# Changing a minibinder against a Fusobacteriaceae exonuclease

The target is a 3'-5' exonuclease from Fusobacteriaceae, possibly one domain of a larger protein. The site takes in a short helix, the loop leading into it and a neighbouring strand, and it mixes hydrophobic and charged side chains.

Target sequence: MKLLFIDTETGGTNEKENSLLSIALICWENKKNLDKAEFFVKEEEYNVTEIAMKINQLDLEIIKKIGLEKQEVVKKINEFIKKNFTNEKAILCGHNVNFDIKFLKELYSEVGKDYEEFISYRSLDTASIFRFFSIAGKFNGKEINSLDDAIKYFNLSFDNRHTAMGDIEKTVEVFNKLIDSSK

Starting binder, 64 residues: QERKLTSKEVIRRADEFFEANGKSDEFARRFLFDNYEMLKSNGGKGVSATELERAMRRFLAANQ

Computed backbone of the complex, before any changes:
Amino acid sequence: MKLLFIDTETGGTNEKENSLLSIALICWENKKNLDKAEFFVKEEEYNVTEIAMKINQLDLEIIKKIGLEKQEVVKKINEFIKKNFTNEKAILCGHNVNFDIKFLKELYSEVGKDYEEFISYRSLDTASIFRFFSIAGKFNGKEINSLDDAIKYFNLSFDNRHTAMGDIEKTVEVFNKLIDSSK
Amino acid sequence: QERKLTSKEVIRRADEFFEANGKSDEFARRFLFDNYEMLKSNGGKGVSATELERAMRRFLAANQ
Repeated sequence: MKLLFIDTETGGTNEKENSLLSIALICWENKKNLDKAEFFVKEEEYNVTEIAMKINQLDLEIIKKIGLEKQEVVKKINEFIKKNFTNEKAILCGHNVNFDIKFLKELYSEVGKDYEEFISYRSLDTASIFRFFSIAGKFNGKEINSLDDAIKYFNLSFDNRHTAMGDIEKTVEVFNKLIDSSK
Repeated sequence: QERKLTSKEVIRRADEFFEANGKSDEFARRFLFDNYEMLKSNGGKGVSATELERAMRRFLAANQ
């Protein structure tokens, strides 16, 4: 089963107001990262909160220079899916992935493109899998509520946390560990 | 000792440097993208003029 891992960095929690700043994608199958892409999103005027920018530590001046127009971002996402998900819609996977889906749907709407042309309405939230494994007793009585908790539990590196690509790579590493733990 | 550049200064110097070396705006964008984590000033990091020039020369040499 192929999965499209996604992570985003945003200017806040409201997809209708706050800017989408970066998007990271990994095509995943059988515990292998088959392809990856990262995009920064250009805005004429960024709508961001101080709290979000402190967390994400993104540099809006550089992002404005290296970022892509929203129409081009959507085009490149669809090209990535068509290349890697032949004759099937991509199932999004990620940590609290509904947050990312809300921002992605808003992006598609803004450019007048159909989100469901290449992306499945089905998704897989790794945070829910953590909760299931905790309930099932798979973590030796430890409570795993966050990506950071999972990183600590599996003794993984915290390098590159809070970048979209860094976070998505960690989500994949944790997901692979969860697969191994289920056997 | 040497002060860290602002992001606007980094962008301007990169554009000037790569133009002077016959490279496109897209080449300069690639430099900024590939070195983004080193170059960004948000988060208490950043580069001096000397550090930036070293990074640009390294990128130019590696991407002939």

All structures and outcomes here are model predictions, so experiments might show something different. Each trial changes the binder and is compared with the current lead, the best design up to that point.

## Trial 1: leucine 39 to glutamine, lysine 40 to leucine

Q: Binder Leu39 grazes target Ile62, while Lys40 hydrogen-bonds to the target's Gln57 backbone and rests against Asp59. What happens when both change?

A: Predicted binding is sharply reduced, so the starting design stays. Neither new residue keeps a steady contact, and binder Ser41 and Asn42 lose backbone hydrogen bonds. The binder's loop probably loosens, though either change could be responsible.

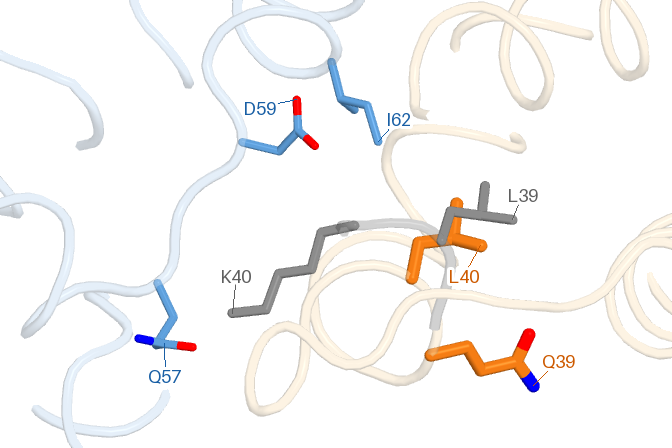
Lysine 40 to leucine and leucine 39 to glutamine near target Gln57, Asp59 and Ile62, with old side chains gray, new ones orange and target residues blue. Here and below, any dashes link polar atoms that lie close in one sampled model; the text counts only contacts that most of the models share.

## Trial 2: tyrosine 36 to phenylalanine

Q: Binder Tyr36 nestles among target Phe40, Leu58, Asp59, Ile62, Ile63 and Ile66, and hydrogen-bonds to the Asp59 backbone. Does its hydroxyl matter?

A: Removing it is expected to hurt, and the change is dropped. Phenylalanine touches the same residues but lacks the hydrogen bond, which likely anchors the ring in this largely hydrophobic patch.

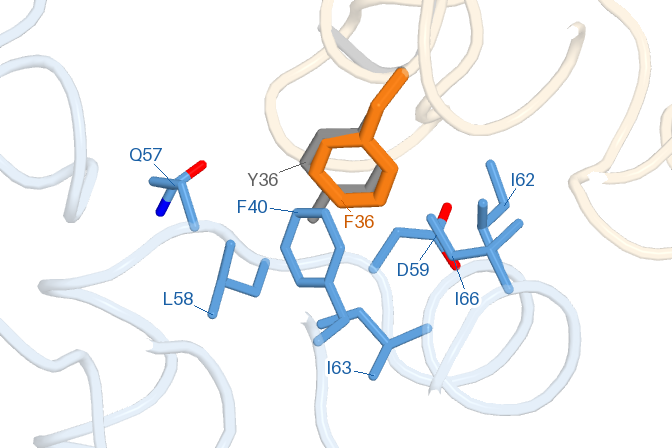
Tyrosine 36 to phenylalanine among target Phe40, Leu58, Asp59, Ile62, Ile63 and Ile66.

## Trial 3: phenylalanine 33 to lysine

Q: Binder Phe33 lies against target Glu38, Phe40 and Ile66. How does lysine compare?

A: Predicted binding is essentially unchanged, and the current lead stays. Lysine reaches only Ile66, suggesting that the ring's other contacts contribute little.

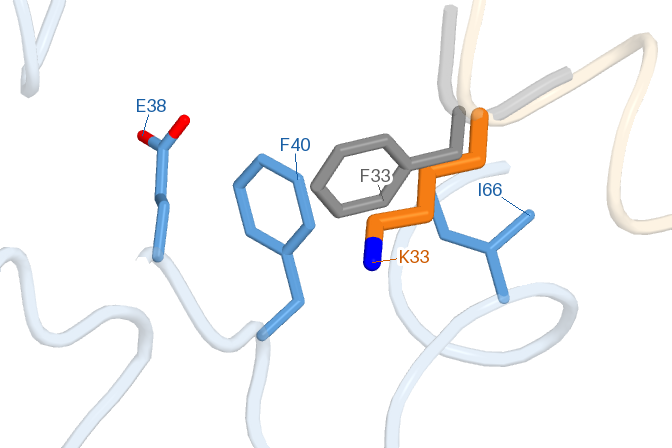
Phenylalanine 33 to lysine beside target Glu38, Phe40 and Ile66.

## Trial 4: arginine 29 to alanine, tyrosine 36 to phenylalanine, glutamate 37 to glutamine

Q: Binder Arg29 touches target Ile66 and hydrogen-bonds to its backbone, Tyr36 fills the hydrophobic patch, and Glu37 skims target Thr163. What if all three change?

A: This is a much poorer predicted binder, and it is discarded. It has no reliable modelled position on the target. Removing two hydrogen-bonding side chains at once may be the cause.

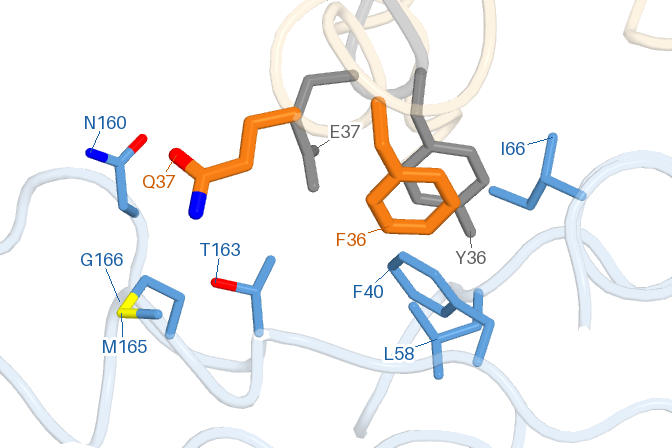
Tyrosine 36 to phenylalanine and glutamate 37 to glutamine, with target Phe40, Leu58, Ile66 and Thr163.

## Trial 5: glutamate 37 to asparagine, lysine 40 to arginine

Q: Binder Glu37 skims target Thr163, and Lys40 meets target Gln57 and Asp59. How do asparagine and arginine fare?

A: Predicted binding is improved, making this the current lead. The contacts stay the same and do not explain the gain. Shedding a negative charge near an acidic surface might contribute, but neither change is tested alone.

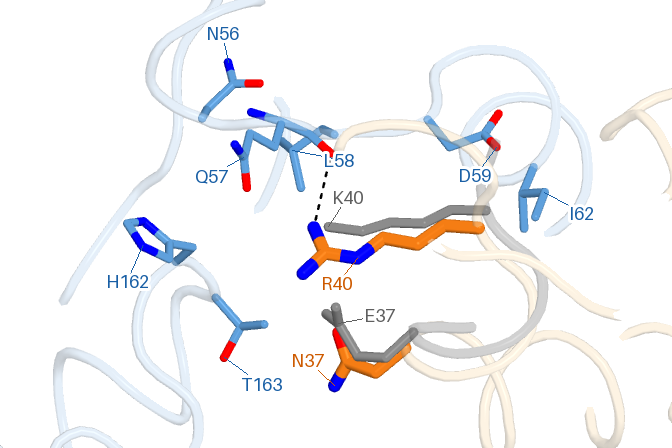
Lysine 40 to arginine and glutamate 37 to asparagine near target Gln57, Asp59 and Thr163.

## Trial 6: leucine 32 to valine

Q: Binder Leu32 sits against target Lys65 and Ile66. What does a shorter side chain do?

A: Valine is predicted to weaken binding, so leucine stays. Both contacts survive while others shift nearby, hinting that leucine's shape fits this spot more closely.

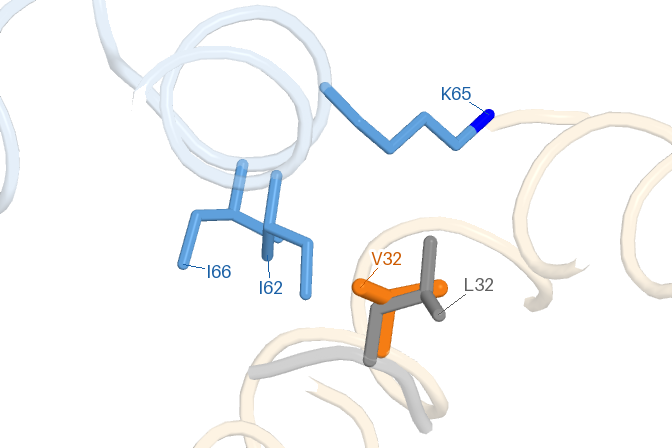
Leucine 32 to valine beside target Ile62, Lys65 and Ile66.

## Trial 7: serine 7 to arginine, aspartate 15 to glutamate, asparagine 37 to leucine

Q: Binder Ser7 hydrogen-bonds to target Asp59 and touches Glu61 and Ile62. Asp15 forms a salt bridge with target Lys65, and Asn37 grazes Thr163. What follows from replacing all three?

A: Predicted binding is greatly reduced, and the changes are dropped. The modelled complex is too uncertain to read contacts from. Arginine may be too bulky for serine's place, though this is not isolated.

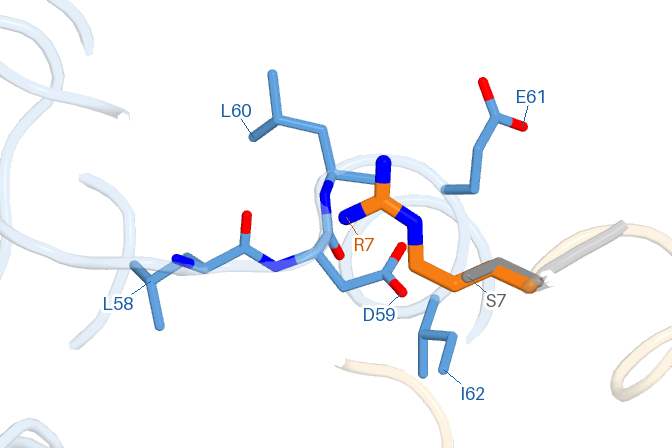
Serine 7 to arginine, overlaid on the earlier design's pose, near target Asp59, Glu61 and Ile62.

## Trial 8: aspartate 15 to glutamate

Q: Binder Asp15 pairs with target Lys65. What does lengthening it do on its own?

A: It leaves predicted binding about level, and aspartate stays. Glutamate keeps the salt bridge, probably because the flexible lysine accommodates either length. This change alone is therefore unlikely to explain trial 7.

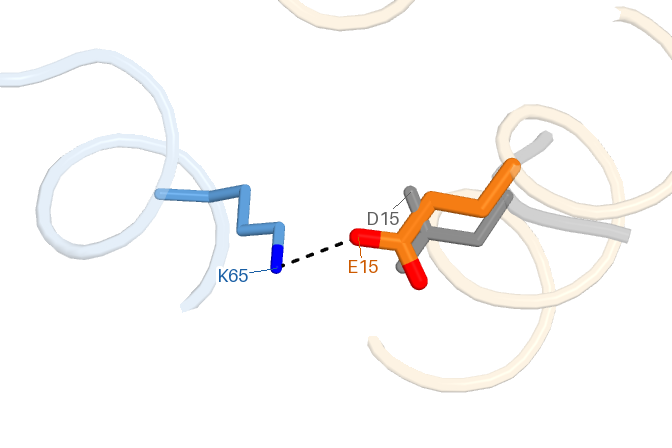
Aspartate 15 to glutamate opposite target Lys65.

## Trial 9: aspartate 15 to asparagine, leucine 32 to phenylalanine

Q: Binder Asp15 and Leu32 both meet target Lys65, and Leu32 also touches Ile66. How do a neutral amide and an aromatic ring compare?

A: The pair is expected to hurt considerably and is not kept. Asparagine loses the salt bridge, while phenylalanine retains leucine's partners. Lost charge pairing, extra bulk or both could be responsible.

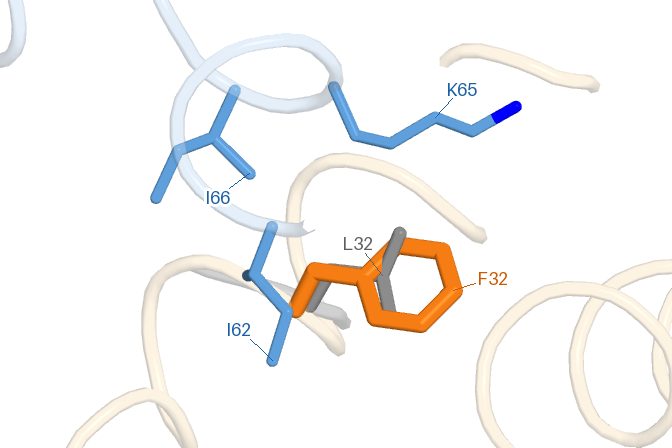
Leucine 32 to phenylalanine beside target Ile62, Lys65 and Ile66.

## Trial 10: phenylalanine 33 to tyrosine, tyrosine 36 to glutamate

Q: Binder Phe33 touches target Glu38, Phe40 and Ile66, next to Tyr36 in the hydrophobic patch. What if both become more polar?

A: The result is a far poorer predicted binder, so the current lead holds. Tyr33 gains a hydrogen bond to the target's Glu38 backbone, but Glu36 touches only Phe40 and Ile66 and loses the bond to Asp59. A carboxylate likely suits this greasy patch badly.

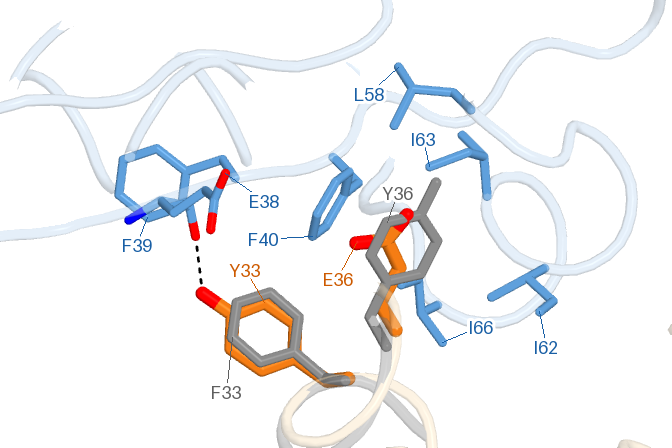
Tyrosine 36 to glutamate and phenylalanine 33 to tyrosine, with target Glu38, Phe40, Leu58, Ile62 and Ile66.

## Trial 11: arginine 40 to histidine

Q: Binder Arg40 hydrogen-bonds to the target's Gln57 backbone and leans on Asp59. What does histidine do here?

A: Predicted binding is reduced, and arginine stays. Histidine still touches Asp59 but loses the hydrogen bond. Being shorter and mostly neutral, it may suit this acidic neighbourhood less than lysine or arginine.

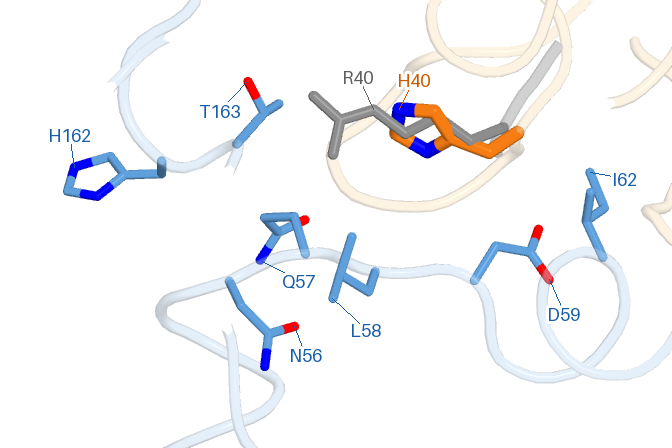
Arginine 40 to histidine near target Gln57, Leu58 and Asp59.

## Trial 12: asparagine 42 to proline

Q: Binder Asn42 touches target Gln57 and hydrogen-bonds to the backbone of Gln57 and Leu58. What does proline do to this loop?

A: Proline is predicted to strengthen binding and joins the current lead. It gives up both hydrogen bonds and rests against Gln57 and Asp59. Its ring restricts the backbone, which may hold the loop in a shape that fits the target.

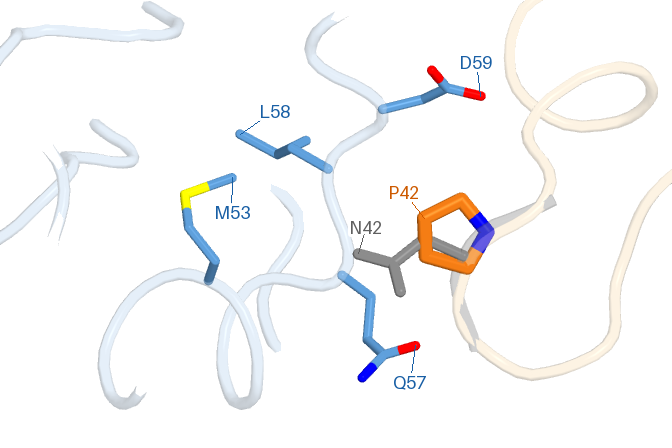
Asparagine 42 to proline near target Gln57, Leu58 and Asp59.

## Trial 13: alanine 28 to valine, arginine 30 to lysine

Q: Neither Ala28 nor Arg30, in the binder's second helix, has a steady target contact. Does changing them matter?

A: The variant is a better predicted binder and becomes the current lead. Val28 just brushes target Lys65 and Lys30 has no steady partner, so the contacts offer little explanation.

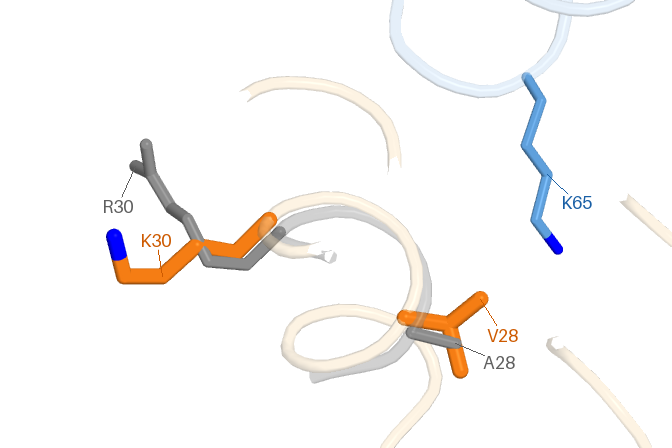
Alanine 28 to valine and arginine 30 to lysine, with target Lys65.

## Trial 14: lysine 8 to glutamate, valine 10 to isoleucine, serine 41 to valine

Q: Binder Lys8 touches target Glu61, Val10 has no steady partner, and Ser41 makes a backbone hydrogen bond with target Asp59. How does the trio of changes fare?

A: Together they are expected to help, and all three carry forward. Val41 keeps the backbone bond, Ile10 stays clear of the target, and binder Pro42 gains target Leu58. Yet Glu8 puts a like charge near Glu61, and binder Arg40 loses its contacts, so the gain has no clear explanation.

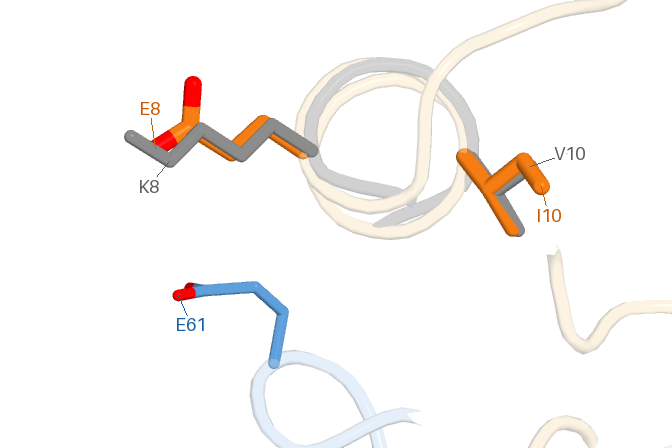
Lysine 8 to glutamate and valine 10 to isoleucine, with target Glu61.

## Trial 15: aspartate 25 to glutamate, arginine 29 to phenylalanine

Q: Binder Asp25 now forms a salt bridge with target Lys65, and Arg29 lies along Lys65 and Ile66. What happens when both change?

A: Predicted binding is reduced, and neither is kept. Glu25 has no steady contact, while Phe29 touches target Ile66 and Leu68. Both positions let go of Lys65, a plausible cause.

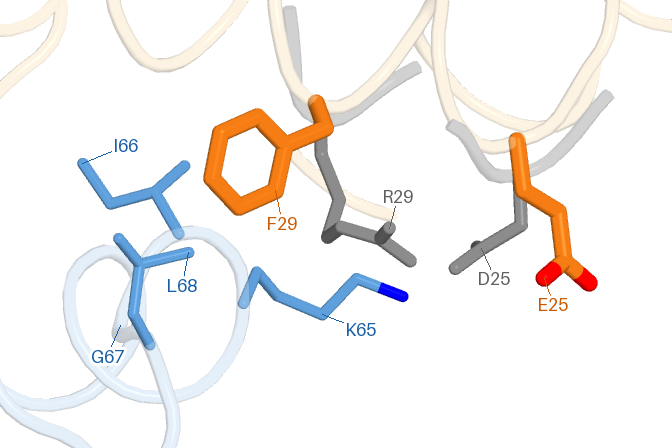
Arginine 29 to phenylalanine and aspartate 25 to glutamate near target Lys65, Ile66 and Leu68.

## Trial 16: tyrosine 36 to phenylalanine, glycine 43 to tyrosine

Q: Binder Tyr36 occupies the hydrophobic patch and bonds to target Asp59, while Gly43 grazes target Gln57. What does this pairing do?

A: It is predicted to weaken binding markedly and is set aside. Tyr43 reaches target Met53, Lys54 and Gln57 and hydrogen-bonds to the Lys54 backbone. However, Phe36 again lacks the Asp59 bond, and binder Pro42 loses Gln57 and Leu58. Replacing glycine may distort the loop, compounding the loss of the hydroxyl.

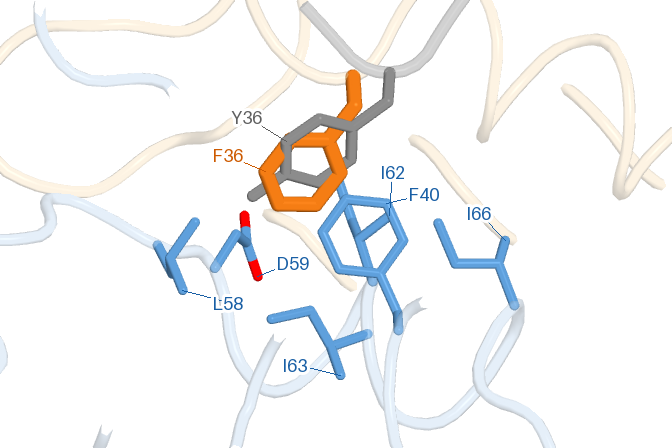
Tyrosine 36 to phenylalanine among target Phe40, Leu58, Asp59, Ile62, Ile63 and Ile66.

## Trial 17: phenylalanine 33 to lysine, tyrosine 36 to valine, proline 42 to phenylalanine

Q: Binder Phe33 and Tyr36 both touch target Phe40, and Pro42 lies against target Gln57, Leu58 and Asp59. What if all three rings are replaced?

A: Predicted binding is heavily reduced, and the current lead stands. Lys33 hydrogen-bonds to the target's Glu38 backbone, but Val36 touches only Phe40 and Ile66, and Phe42 only Gln57. Binder positions 36 and 41 both lose their bonds to Asp59. Since lysine 33 was tolerated alone, the other two changes are likelier causes.

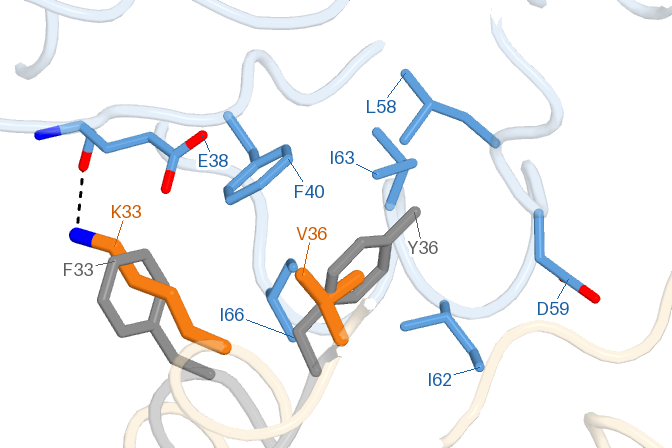
Tyrosine 36 to valine and phenylalanine 33 to lysine, with target Glu38, Phe40, Leu58, Asp59 and Ile66.

## The final design

The best design comes from trial 14 and combines the changes of trials 5, 12, 13 and 14. It is a far better predicted binder than the start, with a confidently modelled interface.

Final sequence: QERKLTSEEIIRRADEFFEANGKSDEFVRKFLFDNYNMLRVPGGKGVSATELERAMRRFLAANQ

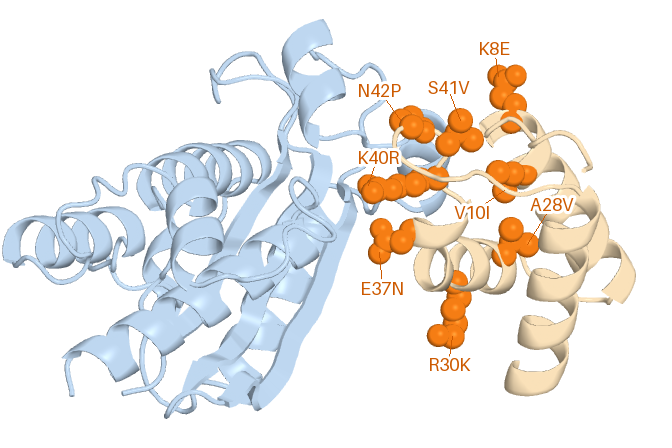
The final complex, with the target pale blue, the binder pale orange and side chains that differ from the start as orange spheres.

## What this target wants

The predictions favor tyrosine at binder position 36, with its ring against target Phe40, Leu58 and Ile62 and its hydroxyl at the Asp59 backbone. Every variant that replaces it fares worse. Target Asp59 also takes hydrogen bonds from the binder's small Ser7 and the backbone of Val41.

Along the target helix, they favor medium-sized hydrophobic residues, as at binder Ile11 and Leu32, with Arg29 alongside. Binder Asp15 and Asp25 pair with target Lys65, and position 15 accepts either acid. In the binder's loop, position 42 prefers proline to asparagine, and position 40 does best with a long basic side chain, although its contacts fade in the final design. Position 33 tolerates lysine as well as phenylalanine.

Avoid removing the Tyr36 hydroxyl, shortening Leu32 or placing histidine at 40. Bulk at 7 or 43 and lost salt bridges to target Lys65 also accompany poorer predicted binding, though only in combination with other changes.